Engineer: The target is a DUF2314 domain-containing protein from Bacillus, possibly just one domain of it: MTWYLDNVYELNKEAPYTFYLPSSEVLEKLKVGDLVKLIFVSKNEEEDGFNGERMWVEIIERNEKKFVGELSNEPYRLDLKIGDKISFGMENICGARRSRVSNAGA

The starting minibinder is: GELLRKYVNGKSQISKKEFLKQVLDKFKETGSIDKAVDKAEKLFYKYADFDDKVEEEAALEKVKEDIRKILEALQ

Structure prediction before any mutation:
């Protein structure tokens, strides 16, 4: 595996003036169809030193604090594609957005 | 540390220490709390990533307030 998901709790601790977490209320209400922003970090050294990608993932399963989602945007560099399944936890979520279409149909 | 995550499609990270260093450097350079708080605002917009403008403005106001208190304590 050539990448991992970053830990947002550690980033918030290290950079509290500039890196913020979703509220507990937002996280508690996340459901299938919602979009979350995750930080994908490449394990490979890149020539220009840029090794992270912030990407949106649509939640397709939730079991308490553990999620499965589908990648919703095309990566710049990582060997991933739209629709790929991503497993993640609360500690990986740096942003959230309600889906306008799935909200109406749910 | 001072480790930054550098993102191809988002804002890089800076540590608390590096943030404060740049703000304090501006204060020492100018002798002005207002100019140093402006530097903090510039750093905030450069590095903070928000999807909600209301949350962004609330967070910025907290940062400016905290920085002003720190700088006032140094006078």
């Amino acid at each position: 595996m050539t990448w991992y998901l970053d830990n947002v709790y550690e980033l918030n601790k290290e950079a509290p003036y500039t890196f913020y977490l979703p509220s507990s209320e937002v996280l508690e209400k996340l459901k299938v169809g919602d979009l979350v922003k995750l930080i994908f970090v490449s394990k490979n050294e890149e020539e220009d030193g840029f090794n992270g990608e912030r990407m949106w993932v649509e939640i397709i399963e939730r079991n308490e604090k553990k999620f499965v989602g589908e990648l919703s945007n095309e990566p710049y560099r990582l060997d991933l594609k739209i629709g790929d399944k991503i497993s993640f936890g609360m500690e990986n979520i740096c942003g959230a957005r309600r889906s306008r279409v799935s909200n109406a149909g749910a | 540390g001072e480790l930054l995550r550098k993102y191809v499609n988002g804002k890089s990270q800076i540590s608390k220490k590096e943030f404060l260093k740049q703000v304090l450097d501006k204060f020492k350079e100018t002798g002005s709390i207002d100019k140093a708080v402006d530097k903090a605002e510039k750093l905030f917009y450069k590095y903070a990533d928000f999807d909600d403008k209301v949350e962004e403005e609330a967070a910025l106001e907290k940062v400016k307030e905290d920085i002003r208190k720190i700088l006032e304590a140094l006078q």

Analyst: The structures and binding outcomes here are all computed predictions, with no measured affinities behind them.

Engineer: What does Lys11→Met do, in the binder's opening loop?

Analyst: It is predicted to bind far worse. In the parent, the backbone of Lys11 hydrogen-bonds to the target's Arg54, while with methionine the binder finds no reliable placement. Methionine has the same backbone atoms, so that bond alone doesn't explain the loss.

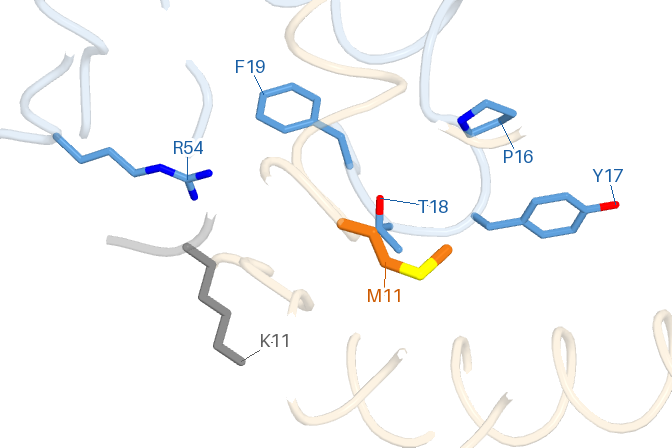
Lys11→Met laid onto the parent's pose near target Tyr17, Thr18, Phe19 and Arg54, with the old side chain gray, the new one orange and the target's residues blue. These views use one predicted model apiece and draw its polar contacts as dashes; the text counts only contacts that most of the models share.

Engineer: How about Lys17→Glu, in the binder's first helix?

Analyst: That design is predicted to bind better, and it becomes the parent. Lys17 has no lasting contact with the target, and the glutamate only grazes the target's Glu14, hardly a natural partner. The gains lie elsewhere: binder Lys6 adds hydrogen bonds to target Asn51 and the backbone of Asp48, and binder Gln13 adds one to target Thr18. The benefit is probably indirect.

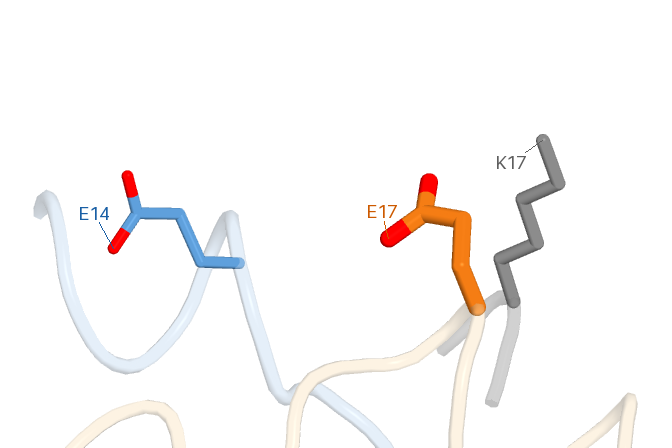
Lys17→Glu beside target Glu14.

Engineer: And Lys11→Leu on that parent?

Analyst: Predicted binding is much worse. The backbone hydrogen bond from Lys11 to target Arg54 gives way to a complex with no dependable arrangement. Leucine and methionine both replace a charged side chain with a greasy one, so the loop may need lysine's charge or polarity, though no side-chain contact shows why.

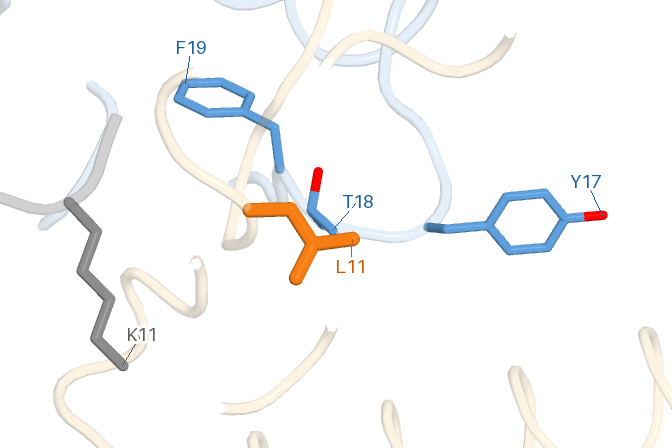
Lys11→Leu superimposed on the parent's pose, with target Tyr17, Thr18 and Phe19.

Engineer: What happens with Lys6→Tyr, earlier in the same loop?

Analyst: This swap is also predicted to bind far worse. Lys6 lies against target Gly49 and Phe50, pairs its backbone with Asn51 and Gly52, and reaches the backbone of Asp48 with its side chain. With tyrosine, no trustworthy binding mode emerges. A bulky ring may be unable to follow the path of the slender lysine, upsetting the backbone pairing.

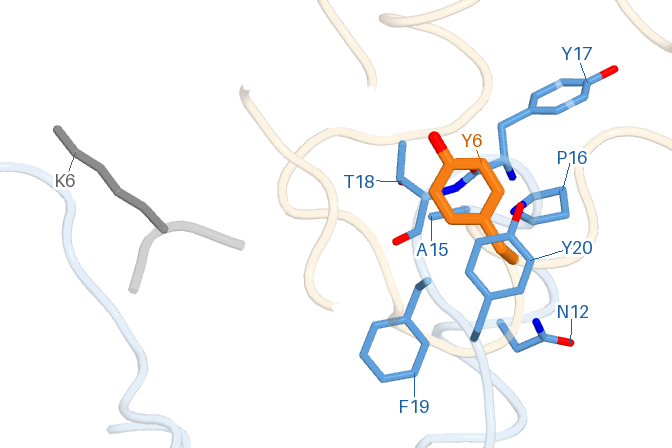
Lys6→Tyr laid onto the parent's pose, with target Asn12 and the stretch from Ala15 to Tyr20.

Engineer: What about Phe44→Ala, in the binder's second helix?

Analyst: The design is predicted to bind much worse. Phe44 rests against the target's Tyr20, whereas alanine only brushes Tyr17, Thr18 and Tyr20. Binder Ala48 and Val63 pick up contact with Tyr20, but the opening loop loses contacts with target Leu11 and Asp48. A methyl group probably cannot replace the broad nonpolar face that the ring offers to tyrosine.

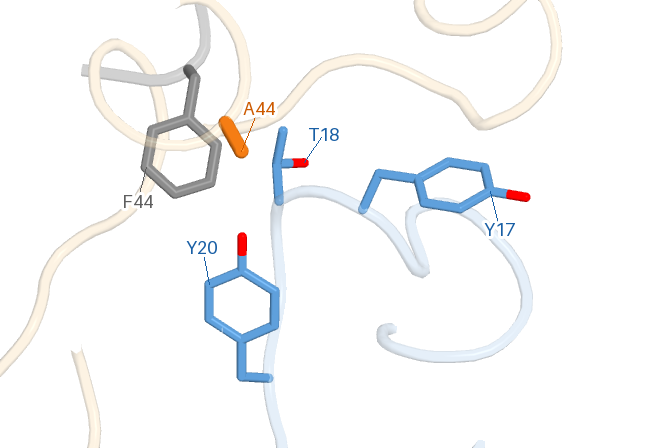
Phe44→Ala with target Tyr17, Thr18 and Tyr20.

Engineer: How does Asp51→Glu fare, in the loop after that helix?

Analyst: Predicted binding is about the same, so the parent stays. Aspartate forms a salt bridge with target Lys37. The longer glutamate keeps it, reaches Arg97 as well and leans on Trp56. Meanwhile, binder Lys6 loses a hydrogen bond to target Asn51, and binder Asn9 loses touch with Tyr76. Either acid seems to suit this basic patch, and an extra salt bridge need not bring a net gain.

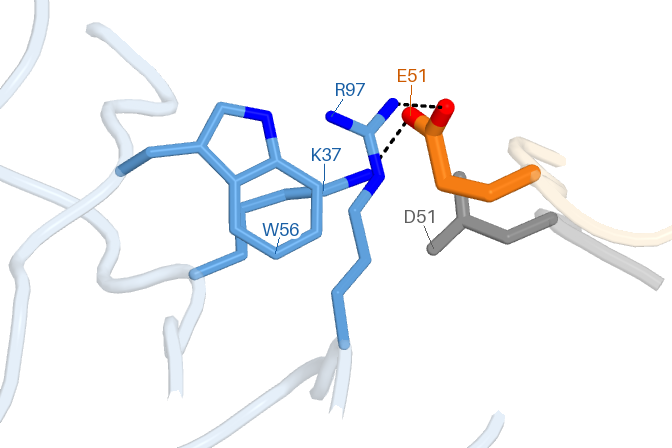
Asp51→Glu with target Lys37, Trp56 and Arg97.

Engineer: What does Lys16→His do in the first helix?

Analyst: It is predicted to bind about as well as the parent. Both residues make a backbone-to-backbone hydrogen bond with target Glu14 and sit against Pro16 and Tyr17. A few contacts slip elsewhere, including binder Leu20 against target Tyr17, at no clear cost. The position seems to rely more on its backbone than on lysine's charge.

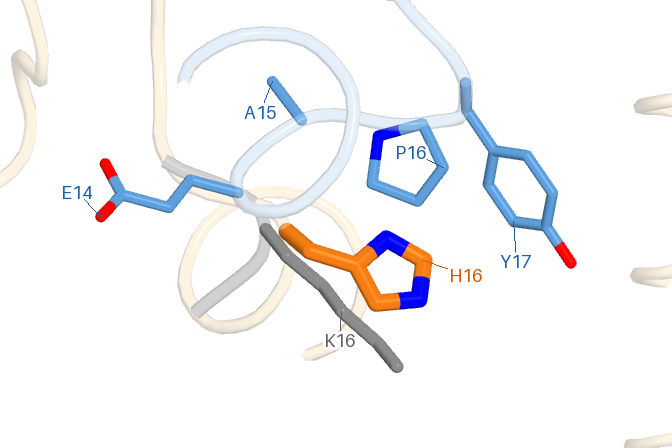
Lys16→His with target Glu14, Ala15, Pro16 and Tyr17.

Engineer: And Tyr47→His, in the second helix?

Analyst: This one is predicted to bind better and takes over as the parent. Both rings lie against target Thr18. Binder Gln13 gains a hydrogen bond to the backbone of target Phe19, while contacts with target Leu11, Asn51 and Arg54 drop away elsewhere. The smaller ring may let the neighboring loop settle differently, but the contacts offer no clear explanation.

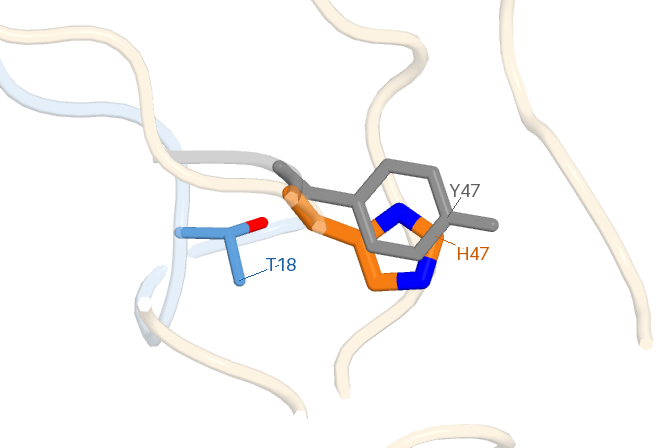
Tyr47→His beside target Thr18.

Engineer: What comes of Phe19→Ile, in the binder's first helix?

Analyst: The prediction is that it binds far worse. The binder's Phe19 nestles against target Tyr17 and Thr18, and the isoleucine design cannot be placed with any certainty. Hydrophobicity alone seems insufficient. Isoleucine is shorter and branches next to the backbone, so it probably cannot fill the space that the flat ring occupies.

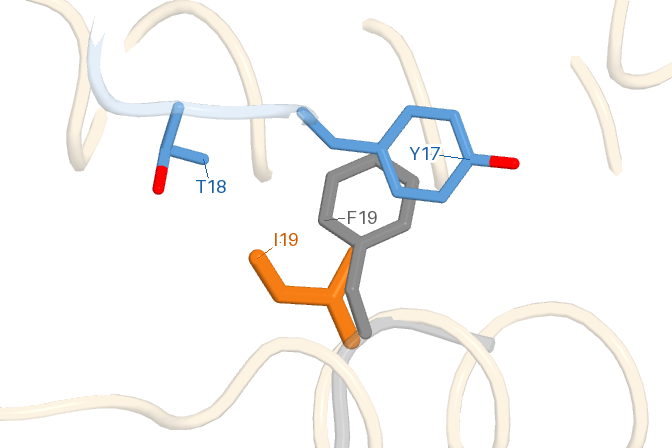
Phe19→Ile superimposed on the parent's pose, with target Tyr17 and Thr18.

Engineer: How about Tyr45→Lys, in the second helix?

Analyst: Predicted binding hardly changes, and the parent stays. Neither side chain makes a persistent contact with the target, although binder Asp49 regains its packing against target Arg54. Lying outside the interface is probably why this position accepts so different a residue.

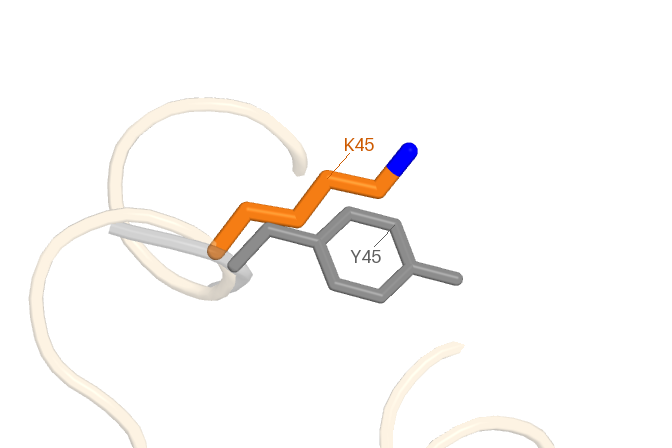
Tyr45→Lys, with no target residue close enough to be drawn.

Engineer: What if the parent gets His47→Asn?

Analyst: It is predicted to bind about equally well, so histidine is kept. Asparagine touches target Thr18 just as histidine does. Binder Ser15 comes against target Glu14, but binder Glu17 also approaches that like charge. A ring appears unnecessary at position 47, where a compact polar side chain seems to be enough.

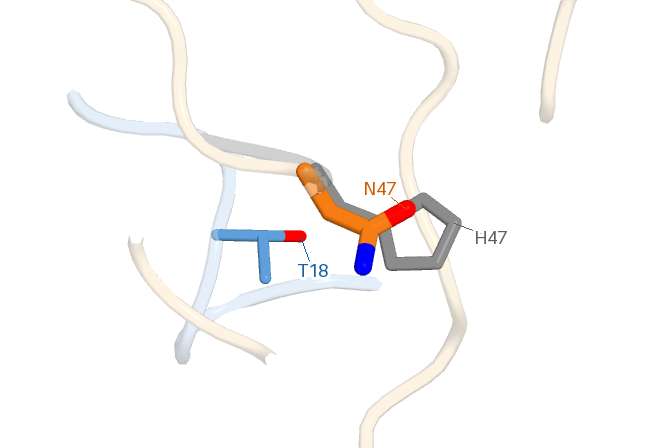
His47→Asn beside target Thr18.

Engineer: What does Gln13→Pro do in the opening loop?

Analyst: The proline design is predicted to bind better and becomes the parent. Glutamine hydrogen-bonds to target Thr18 and the backbone of target Phe19. Proline gives up those bonds but stays snug against both residues. Binder Asn9 gains a backbone hydrogen bond to target Arg54, Asp49 packs against that arginine, and Ser15 meets target Glu14, while Lys6 leaves Gly49. Proline restricts its own backbone, so it may hold the loop in a shape that suits the target.

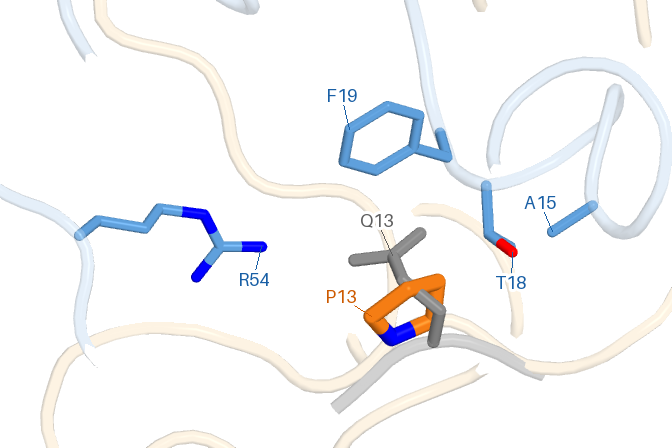
Gln13→Pro with target Ala15, Thr18, Phe19 and Arg54.

Engineer: And Lys16→Arg on this parent?

Analyst: There is no real change in predicted binding. Arginine keeps the backbone hydrogen bond to target Glu14 and the contact with Pro16 and Tyr17. Its larger charged tip finds no new partner, and lysine stays.

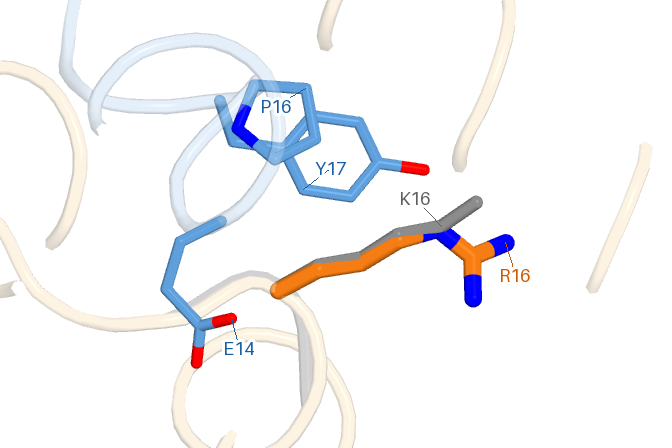
Lys16→Arg with target Glu14, Pro16 and Tyr17.

Engineer: How does Pro13→Met turn out?

Analyst: That swap is predicted to bind worse. Methionine still touches target Phe19, but trades Thr18 for Leu11 and Ala15. Binder Ile14 picks up packing with Thr18 and Lys6 returns to Gly49, yet binder Leu4 loses target Ala15, and Arg5 loses Val41 and its hydrogen bond to Tyr4. A long, flexible side chain may both loosen the loop and displace its first residues, which fits proline's advantage over glutamine too.

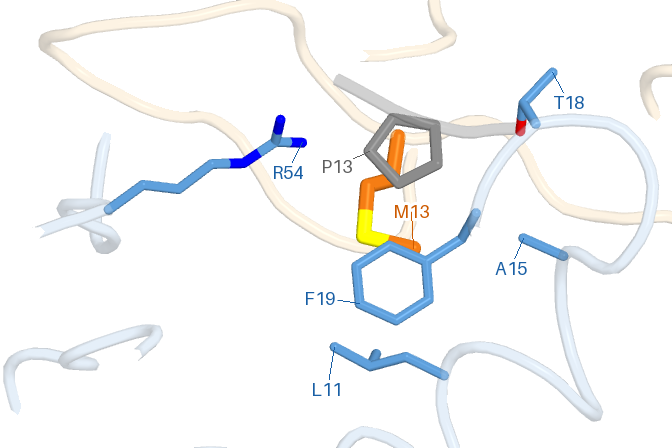
Pro13→Met with target Leu11, Ala15, Thr18, Phe19 and Arg54.

Engineer: What about Lys16→Met?

Analyst: Predicted binding stays level with the parent's. Methionine makes the same backbone bond to target Glu14 and lies along Pro16 and Tyr17, as lysine, histidine and arginine do. Since a neutral side chain serves equally well, the positive charge appears dispensable here.

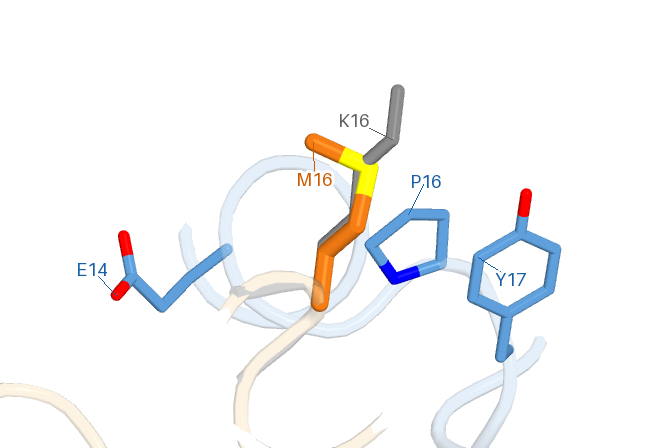
Lys16→Met with target Glu14, Pro16 and Tyr17.

Engineer: What happens with Leu3→Phe, near the binder's amino terminus?

Analyst: It is predicted to bind much as the parent does, so leucine stays. Leucine only skims target Asp6, Glu10, Leu11 and Glu14, while phenylalanine settles against Glu10. Binder Gly1 gains a backbone hydrogen bond to Glu14 and Arg5 adds packing with Asp6, but Ser15 loses Glu14. This largely acidic edge probably has little to offer a bigger hydrophobic group.

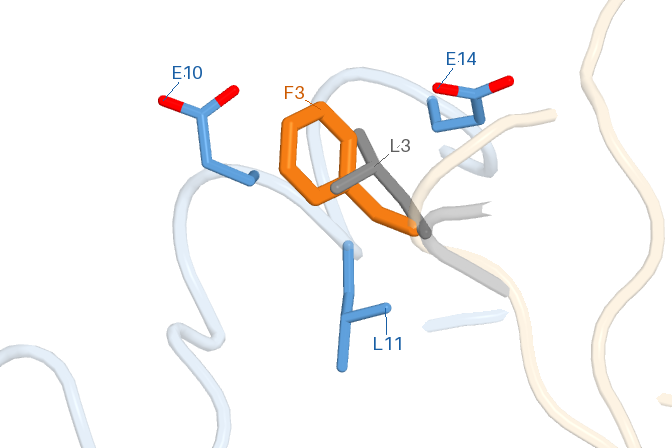
Leu3→Phe with target Glu10, Leu11 and Glu14.

Engineer: And Ala48→Arg, just after the second helix?

Analyst: The arginine design is predicted to bind worse. Alanine tucks against target Thr18, and arginine keeps that contact while extending to Tyr20. It gains no salt bridge or hydrogen bond to the target, so it may be crowding the site and shielding a charge from water without compensation.

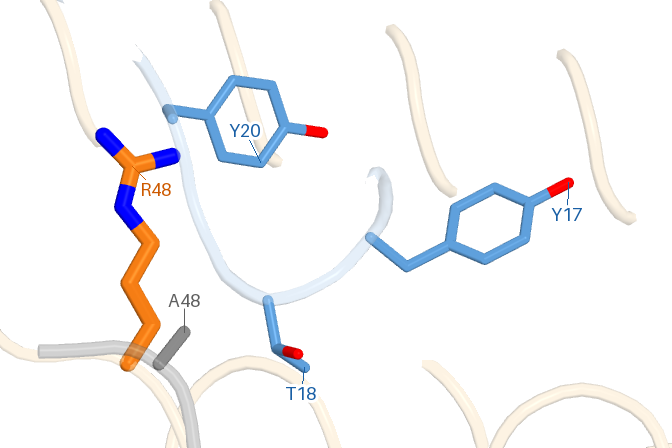
Ala48→Arg with target Tyr17, Thr18 and Tyr20.

Engineer: Which design comes out best overall?

Analyst: The one carrying Lys17→Glu, Tyr47→His and Gln13→Pro, which is predicted to bind far better than the start, with a confidently modelled interface.

Its sequence is: GELLRKYVNGKSPISKEEFLKQVLDKFKETGSIDKAVDKAEKLFYKHADFDDKVEEEAALEKVKEDIRKILEALQ

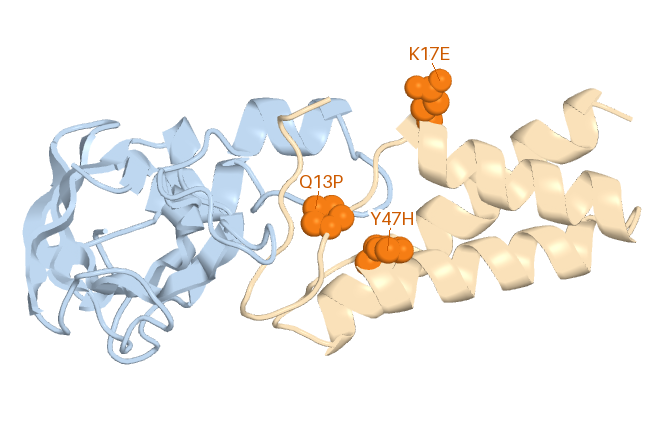
The whole final complex, with the target pale blue, the binder pale orange and the side chains that differ from the start as orange spheres.

Engineer: So what does this target want from a binder?

Analyst: The predictions favor a loop that pairs with the target's backbone, together with close packing around its Tyr17, Thr18 and Tyr20. In the loop, binder Lys6 and Val8 pair with the target's Asn51–Gly52 stretch, Asn9 and Lys11 hydrogen-bond to Arg54, and Arg5 forms a salt bridge with Asp6. Lysine is favored at binder positions 6 and 11, and compact, rigid proline at 13.

For the packing, the predictions favor phenylalanine at binder position 19, against target Tyr17 and Thr18, and at 44, against Tyr20. Beside Thr18 they prefer histidine or asparagine at binder position 47 and a small residue at 48. Either acid at binder position 51 suits target Lys37, and glutamate beats lysine at binder position 17, probably indirectly. Binder positions 3, 16 and 45 tolerate the swaps tried.

The swaps to avoid, on these predictions, are a greasy residue at 11, tyrosine at 6, methionine at 13, arginine at 48, and smaller aliphatic residues in place of Phe19 or Phe44.